Fitting a nanobody to a ParB/Sulfiredoxin domain

The surface this nanobody covers is made of short strands, the loops beside them and one face of a helix, with aromatic and aliphatic side chains lying among charged ones. It belongs to a ParB/Sulfiredoxin domain-containing protein from Actinomycetes. All the structures and binding outcomes here are computed, and none is measured.

Target sequence: MAISPVHLPTALVARYRAVDRERVGSALVDTPRHLDALTSDIEEHGILTPLNLGFNEEFGTLDGNHRIAVALRLGLESVPVALFAEALSPRPEHARPMRPDDLAVLRHSLESARPRPLTPSGRSRTAGGGPRRR

Starting nanobody: QVQLQESGGGLVQAGGSLRLSCAASGYPFSFSSFGWYRQAPGKEREFVAAINPFDNTRYADSVKGRFTISRDNAKNTVYLQMNSLKPEDTAVYYCAAFAVFLGLSEYWGQGTQVTVSS

A model of the two together, with the target as the first chain:
């Protein structure tokens, strides 16, 4: 099953950009000419391949550092992101610390994006959560 | 809710191979990252290998080139293929799942013993 993307604020996603990885790369992907070409493509077509953001309570790991850099350059308010849970240990070298406010947003977005499995609870999704009334 | 069952451990001679399996049940497997960790007697638990939903893998230096982590989303199972085993690989091996729902972020199996004789 493919992970369905969610749209997240560009500023939020950019906080998990691994700057050191952008300085290290091949001439084919890190040149100013390559970034300019990507900018032109995204400006015309949008971001077609979602960024990948792994996260947990301690850190986030972003794949798509060039796409987020271009999104910032173009002033895009949001970007499409495939979210997933990331292993807590060991911390990847380029992981960025998780901000508590961001964690709340990311957890909520992941819960809203997932296909819901059928559940034997006997309650439909339209039943409004049931017993939280007081 | 997530339950993890390891299997495939046992006694093997140095230079041999074993394949560990970790069957997961509960919430959807496809949103989780998984890892293998091991603990030898008198030592702290150490990382062995991890795999994310996009099949990106990471390995401890001590096992690179000898161990391979993989996942089968159709079977909700994570594997650890261990080749060229050494006595130093003797440990209890644990499967771990990482999920971010309902305030729960990690789940652990009970472990499976791997013993490598010289």
């Amino acid at each position: 099953m493919a992970i369905s993307p969610v749209h997240l604020p560009t500023a939020l996603v950019a906080r998990y950009r691994a700057v050191d990885r952008e300085r290290v790369g091949s001439a084919l992907v890190d040149t100013p000419r390559h970034l300019d070409a990507l900018t032109s493509d995204i400006e015309e077509h949008g971001i077609l391949t979602p960024l990948n953001l792994g996260f947990n309570e301690e850190f986030g790991t972003l794949d798509g550092n060039h796409r987020i850099a271009v999104a910032l350059r173009l002033g895009l308010e949001s970007v499409p992101v495939a979210l997933f849970a990331e292993a807590l240990s060991p911390r990847p070298e380029h992981a960025r610390p998780m901000r508590p406010d961001d964690l709340a947003v990311l957890r909520h977005s992941l819960e809203s994006a997932r296909p819901r499995p059928l559940t034997p609870s006997g309650r439909s999704r339209t039943a409004g959560g049931g017993p939280r009334r007081r | 809710q997530v339950q993890l069952q390891e299997s495939g451990g046992g006694l093997v001679q140095a230079g041999g191979s074993l394949r560990l399996s970790c069957a997961a049940s509960g919430y959807p497997f496809s949103f989780s990252s998984f890892g293998w960790y091991r603990q030898a007697p008198g030592k702290e638990r150490e990382f062995v290998a991890a795999i994310n939903p996009f099949d990106n893998t990471r390995y401890a230096d001590s096992v690179k080139g000898r161990f391979t982590i993989s996942r089968d989303n159709a079977k909700n199972t994570v594997y650890l293929q261990m080749n060229s085993l050494k006595p130093e690989d003797t440990a209890v091996y644990y499967c771990a799942a990482f999920a971010v729902f309902l305030g729960l972020s990690e789940y652990w199996g009970q472990g499976t013993q791997v013993t490598v004789s010289s």

Both chains are numbered sequentially, with no antibody numbering scheme. Each round makes replacements in the nanobody and is compared with the baseline, the best design so far. The starting design has no reliable modelled position on the target.

Round 1 changes Ser33 to Thr in CDR1 and Leu102 to Pro in CDR3, and predicted affinity increases. A defined complex appears, with Thr33 hydrogen bonding to the backbone of target Ala85 and both bonding to and resting against target Glu86. Pro102 only grazes target Arg107. Threonine's branched shape may suit pairing with a strand, although the two replacements cannot be credited separately. Both enter the baseline.

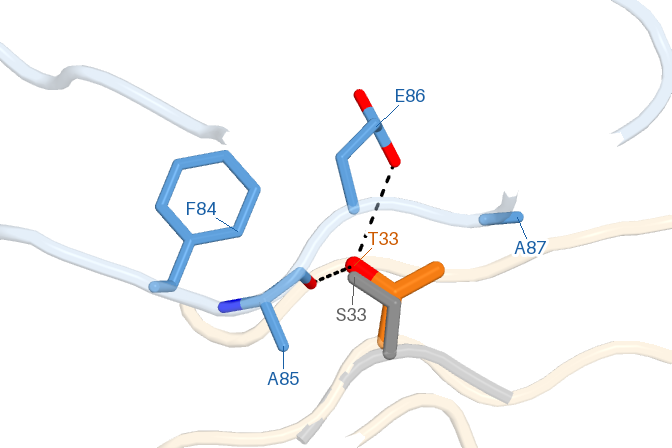
Ser33 to Thr beside target Ala85 and Glu86, with the old side chain gray, the new one orange and target residues blue. Only one of the repeated predictions is pictured each time, with dashes for its possible hydrogen bonds; the discussion ignores those that don't recur across predictions.

Round 2 makes four CDR3 replacements, Phe98 to Leu, Val100 to Ala, Pro102 to Ser and Gly103 to Ile, which are expected to reduce affinity sharply. In the baseline, Phe98 lies against target Glu86 and Ala87, and Val100 against target Phe55, Ala85 and Leu110. The variant has no dependable pose. Shrinking both hydrophobic side chains could be responsible, as could changing the loop's proline and glycine.

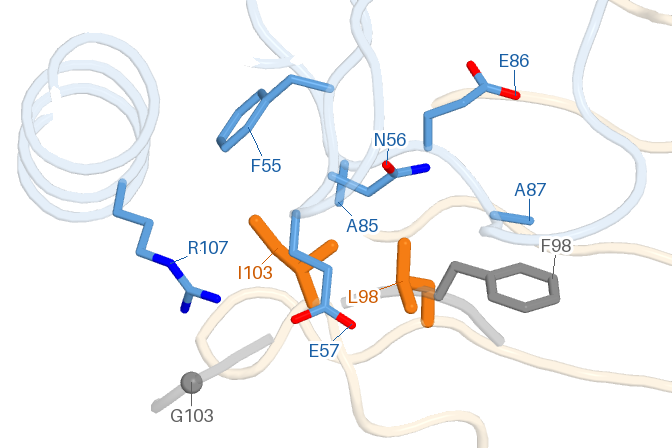
Phe98 to Leu and Gly103 to Ile, with target Phe55, Glu86, Ala87 and Arg107.

Round 3 changes Phe98 to Glu alone and is predicted to impair binding severely. No clear complex remains. The likely cost is losing the ring that covers target Glu86 and Ala87 while bringing a negative charge close to that glutamate.

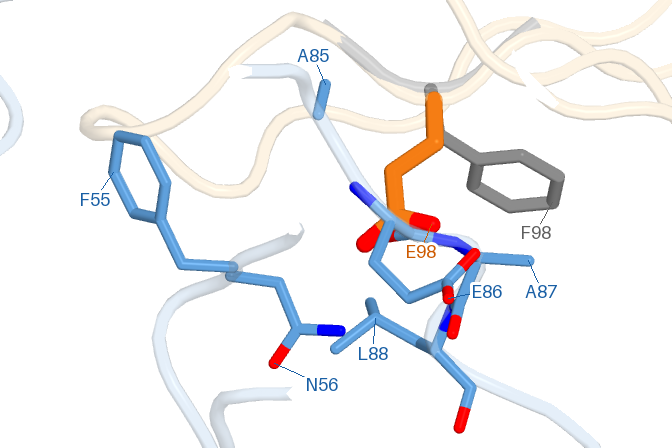
Phe98 to Glu, laid onto the earlier pose, near target Glu86, Ala87 and Leu88.

Round 4 pairs Thr33 to His with Val100 to Met, and predicted affinity decreases steeply. The nanobody can no longer be placed with confidence. Histidine may disturb threonine's bonds to target Ala85 and Glu86, or methionine may be too long for valine's niche by target Phe55 and Leu110.

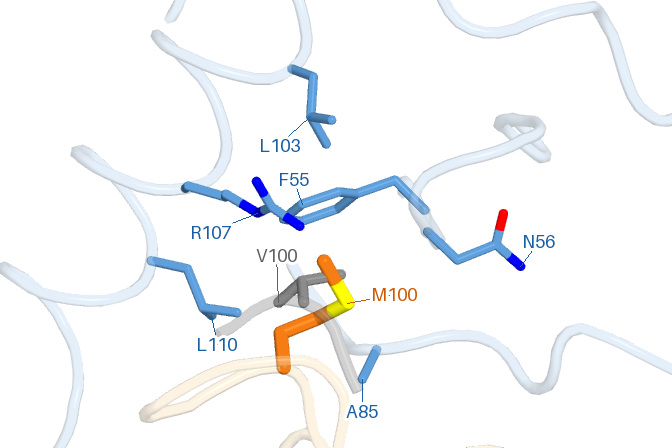
Val100 to Met among target Phe55, Ala85 and Leu110.

Round 5 changes Phe29 to Leu in CDR1, leaving predicted affinity about the same. Neither side chain keeps a steady hold on the target. The pose shifts, giving nanobody Arg58 a salt bridge to target Glu86 while nanobody Phe31 leaves target Leu110. These effects may offset each other, and Phe29 stays.

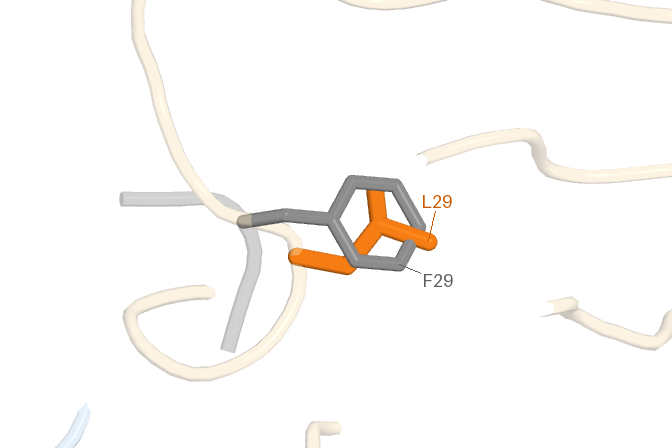
Phe29 to Leu, with the old binder laid onto the new pose and no target residue close enough to draw.

In round 6, Asn52 to His in CDR2 is expected to reduce affinity greatly. The nanobody's asparagine sits against target Phe84, whereas histidine yields no trustworthy pose. A ring may need more room than this spot offers.

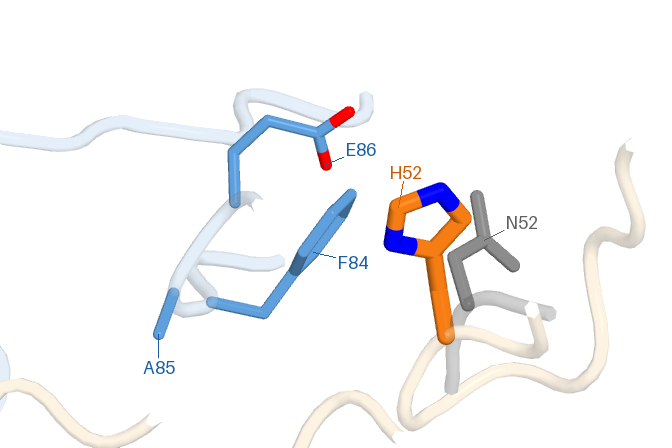
Nanobody Asn52 to His near target Phe84, Ala85 and Glu86.

Round 7 combines Phe31 to Met, Phe101 to Arg, Pro102 to Leu and Gly103 to Gln, and is predicted to impair binding badly. Baseline Phe31 contacts target Ile3, Leu110, Arg114 and Pro115, while Phe101 rests on target Leu110, Glu111 and Arg114. The variant's placement is uncertain. An arginine near target Arg114 might be repelled, or CDR3 might lose its shape, but four simultaneous changes leave the cause open.

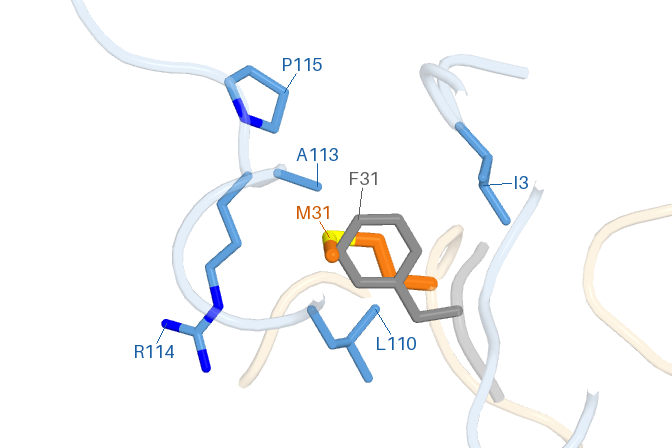
Phe31 to Met near target Ile3, Leu110, Arg114 and Pro115.

Round 8 changes Glu106 to Trp in CDR3, and predicted affinity decreases sharply. Glutamate lies along target Leu88, and with tryptophan the complex is no longer well defined. A leucine neighbor might seem to invite a hydrophobic partner, but the rigid double ring is probably too bulky.

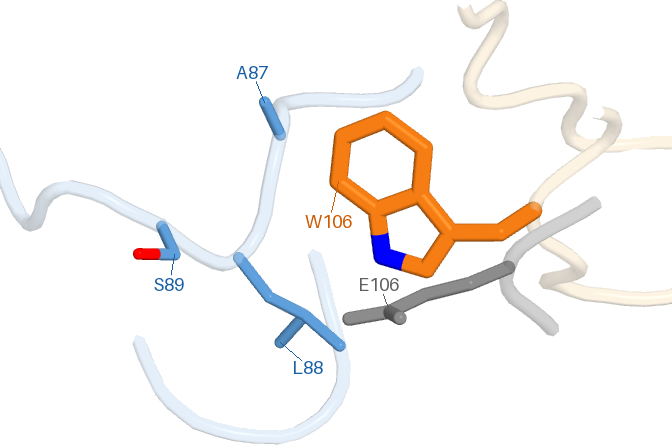
Glu106 to Trp beside target Ala87, Leu88 and Ser89.

Round 9 tries Asn52 to Tyr in the nanobody, which is expected to reduce affinity substantially. Asparagine's contact with target Phe84 gives way to an unresolved pose. As with histidine, crowding is a plausible explanation.

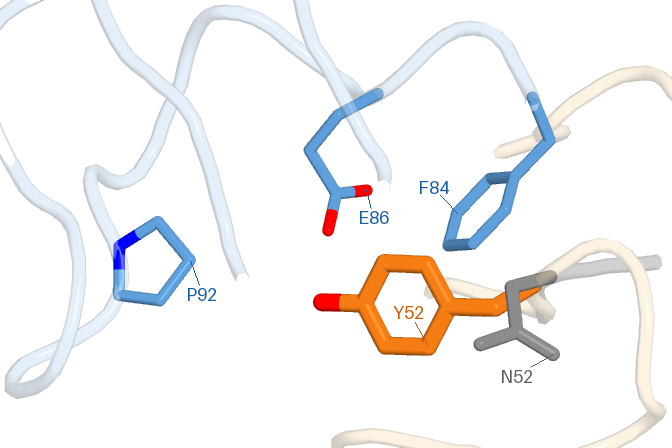
Nanobody Asn52 to Tyr, laid onto the earlier pose, near target Phe84, Glu86 and Pro92.

Round 10 joins nanobody Asn52 to Lys with Val100 to Tyr and is predicted to impair binding heavily. No convincing complex forms. Both replacements put longer side chains where compact ones meet the target, at Phe84 and at the Phe55 patch respectively, so either could interfere.

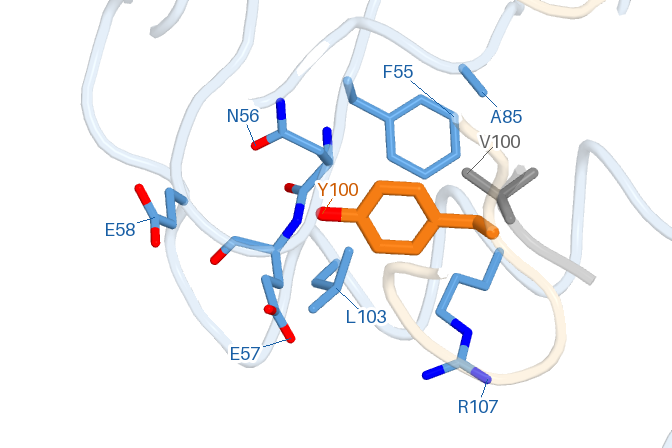
Val100 to Tyr, laid onto the earlier pose, near target Phe55, Ala85 and Arg107.

Round 11 changes Ser30 to Gly, Phe31 to Ser, Phe101 to Leu and Glu106 to Ser, and is expected to enhance affinity. The pose shifts, and all four positions touch less of the target. Gly30 only brushes target Met1, Ser31 trades phenylalanine's broad contacts for light ones with target Ile3 and Phe84, Leu101 skims target Glu111, and Ser106 lets go of target Leu88. These contacts do not explain the gain, though smaller side chains may let the nanobody settle better. All four join the baseline.

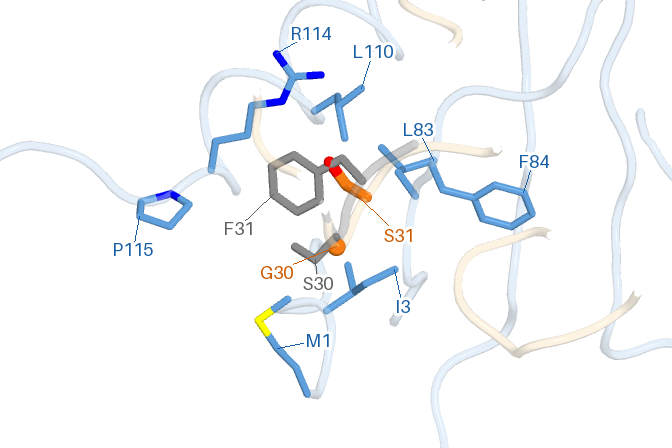
Phe31 to Ser and Ser30 to Gly, with target Met1, Ile3, Phe84 and Leu110.

Round 12 couples Ser31 to Ile with Arg58 to Phe in CDR2, and predicted affinity decreases markedly. Ile31 gains a backbone hydrogen bond with target Ala85 and contacts target Leu110 and Pro115. However, Phe58 cannot make arginine's hydrogen bond to the backbone of target Pro90, and nanobody Val100 loses touch with target Ala85. The losses may outweigh the new packing.

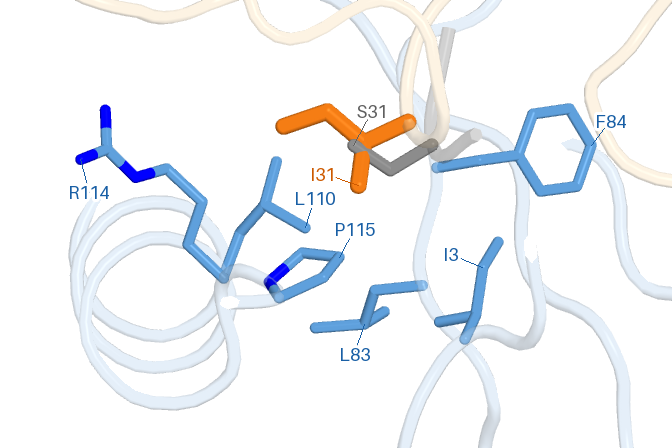
Ser31 to Ile near target Ile3, Leu110 and Pro115.

In round 13, Arg58 to Val alone is predicted to impair binding severely. Valine has neither the reach nor the hydrogen bond donors to engage the backbone of target Pro90, and the pose becomes unreliable. Losing arginine could therefore account for round 12 as well.

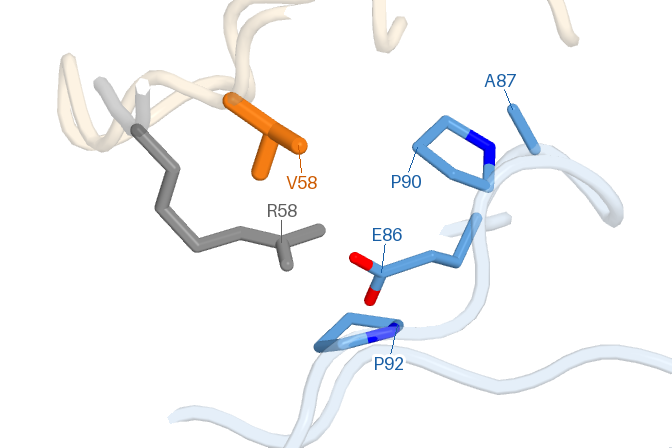
Arg58 to Val near target Glu86, Pro90 and Pro92.

Round 14 changes Pro28 to Tyr in CDR1 and is expected to enhance affinity greatly. Proline has no lasting target contact, whereas Tyr28 leans on target Met1 and makes a hydrogen bond through its backbone to target Arg114. The larger ring and a backbone freed from proline's constraint may both help. Tyr28 is carried forward.

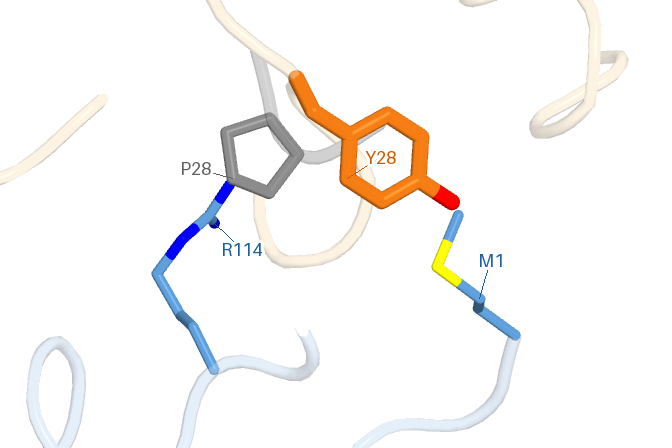
Pro28 to Tyr with target Met1 and Arg114.

Round 15 combines Phe29 to Tyr with Arg58 to Lys, and predicted affinity decreases by a wide margin. Tyr29 picks up target Arg114 and Pro115, and nanobody Ser31 settles against target Phe84. Lys58 keeps the salt bridge that baseline Arg58 now makes with target Glu86, but drops the bond to target Pro90. Nanobody Tyr27, Thr33 and Val100 also lose contacts with target Arg114, Glu86 and Arg107, respectively. Charge alone may be insufficient at position 58, although Tyr29 could share the blame.

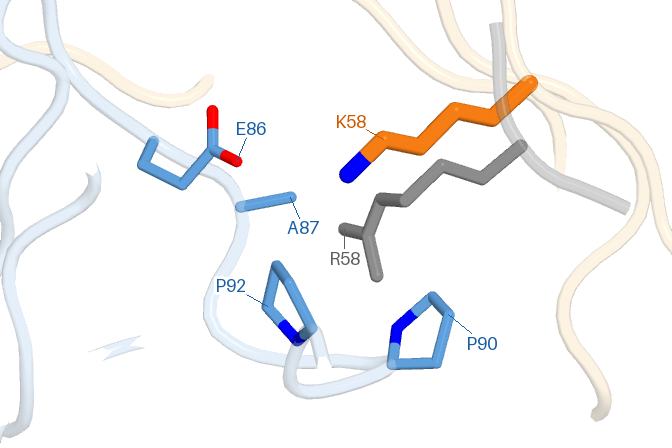
Arg58 to Lys near target Glu86, Ala87 and Pro90.

Round 16 changes Ser32 to Leu in CDR1 and is predicted to improve binding. Serine just touches target Ala85 and leucine has no steady target contact, so the benefit seems indirect. As the pose shifts, nanobody Thr33 meets target Ala87, and framework Tyr37 rests on target Leu88 and hydrogen bonds to its backbone. In exchange, nanobody Tyr27 leaves target Arg114, Tyr28 leaves target Met1, and Ser31 loses a backbone bond it has gained with target Ala85. Leu32 is kept.

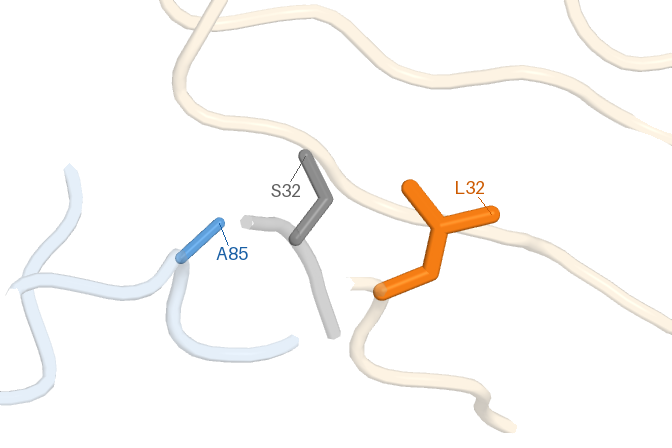
Ser32 to Leu beside target Ala85.

The round 16 design is the best overall, with a confidently modelled interface and far better predicted binding than the start. It carries Tyr28, Gly30, Ser31, Leu32, Thr33, Leu101, Pro102 and Ser106.

Final nanobody: QVQLQESGGGLVQAGGSLRLSCAASGYYFGSLTFGWYRQAPGKEREFVAAINPFDNTRYADSVKGRFTISRDNAKNTVYLQMNSLKPEDTAVYYCAAFAVLPGLSSYWGQGTQVTVSS

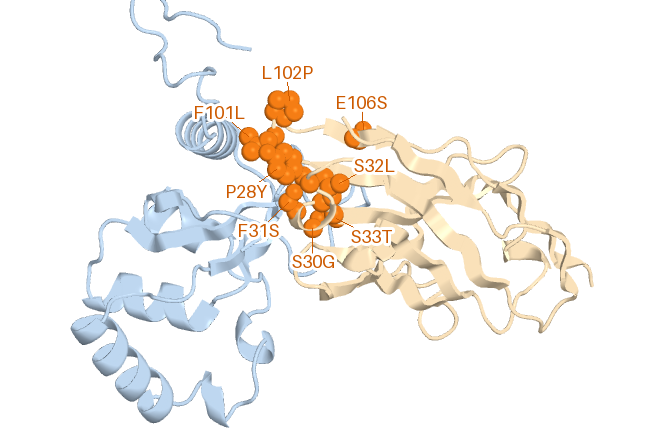
The whole final complex, with the target pale blue, the binder pale orange and side chains that differ from the start as orange spheres.

The predictions favor a binder that follows the target from Phe84 to Pro92 with well-placed hydrogen bonds. Nanobody Thr33 bonds to the backbone of target Ala85, and Tyr37 to that of target Leu88. Arg58 bridges to target Glu86 while bonding to target Ala87 and Ser89, and arginine's long, many-donor side chain is preferred in every comparison there.

Around these bonds, the models favor closely fitted packing. Nanobody Phe98 covers target Ala87 and Leu88, and Phe47 meets target Ser89. Nanobody Asn52, Pro53 and Phe54 gather around target Phe84. Compact Val100 sits among target Phe55, Phe84, Ala85 and Leu110, flanked by nanobody Leu101 and Leu104. Tyr28 and Leu32 each raise predicted affinity, although neither is a main contact in the final pose.

The predictions argue against rings at nanobody position 52, a negative charge at 98, tryptophan at 106 and giving up Arg58. Keeping Val100 also looks prudent, though its replacements are only tried alongside others.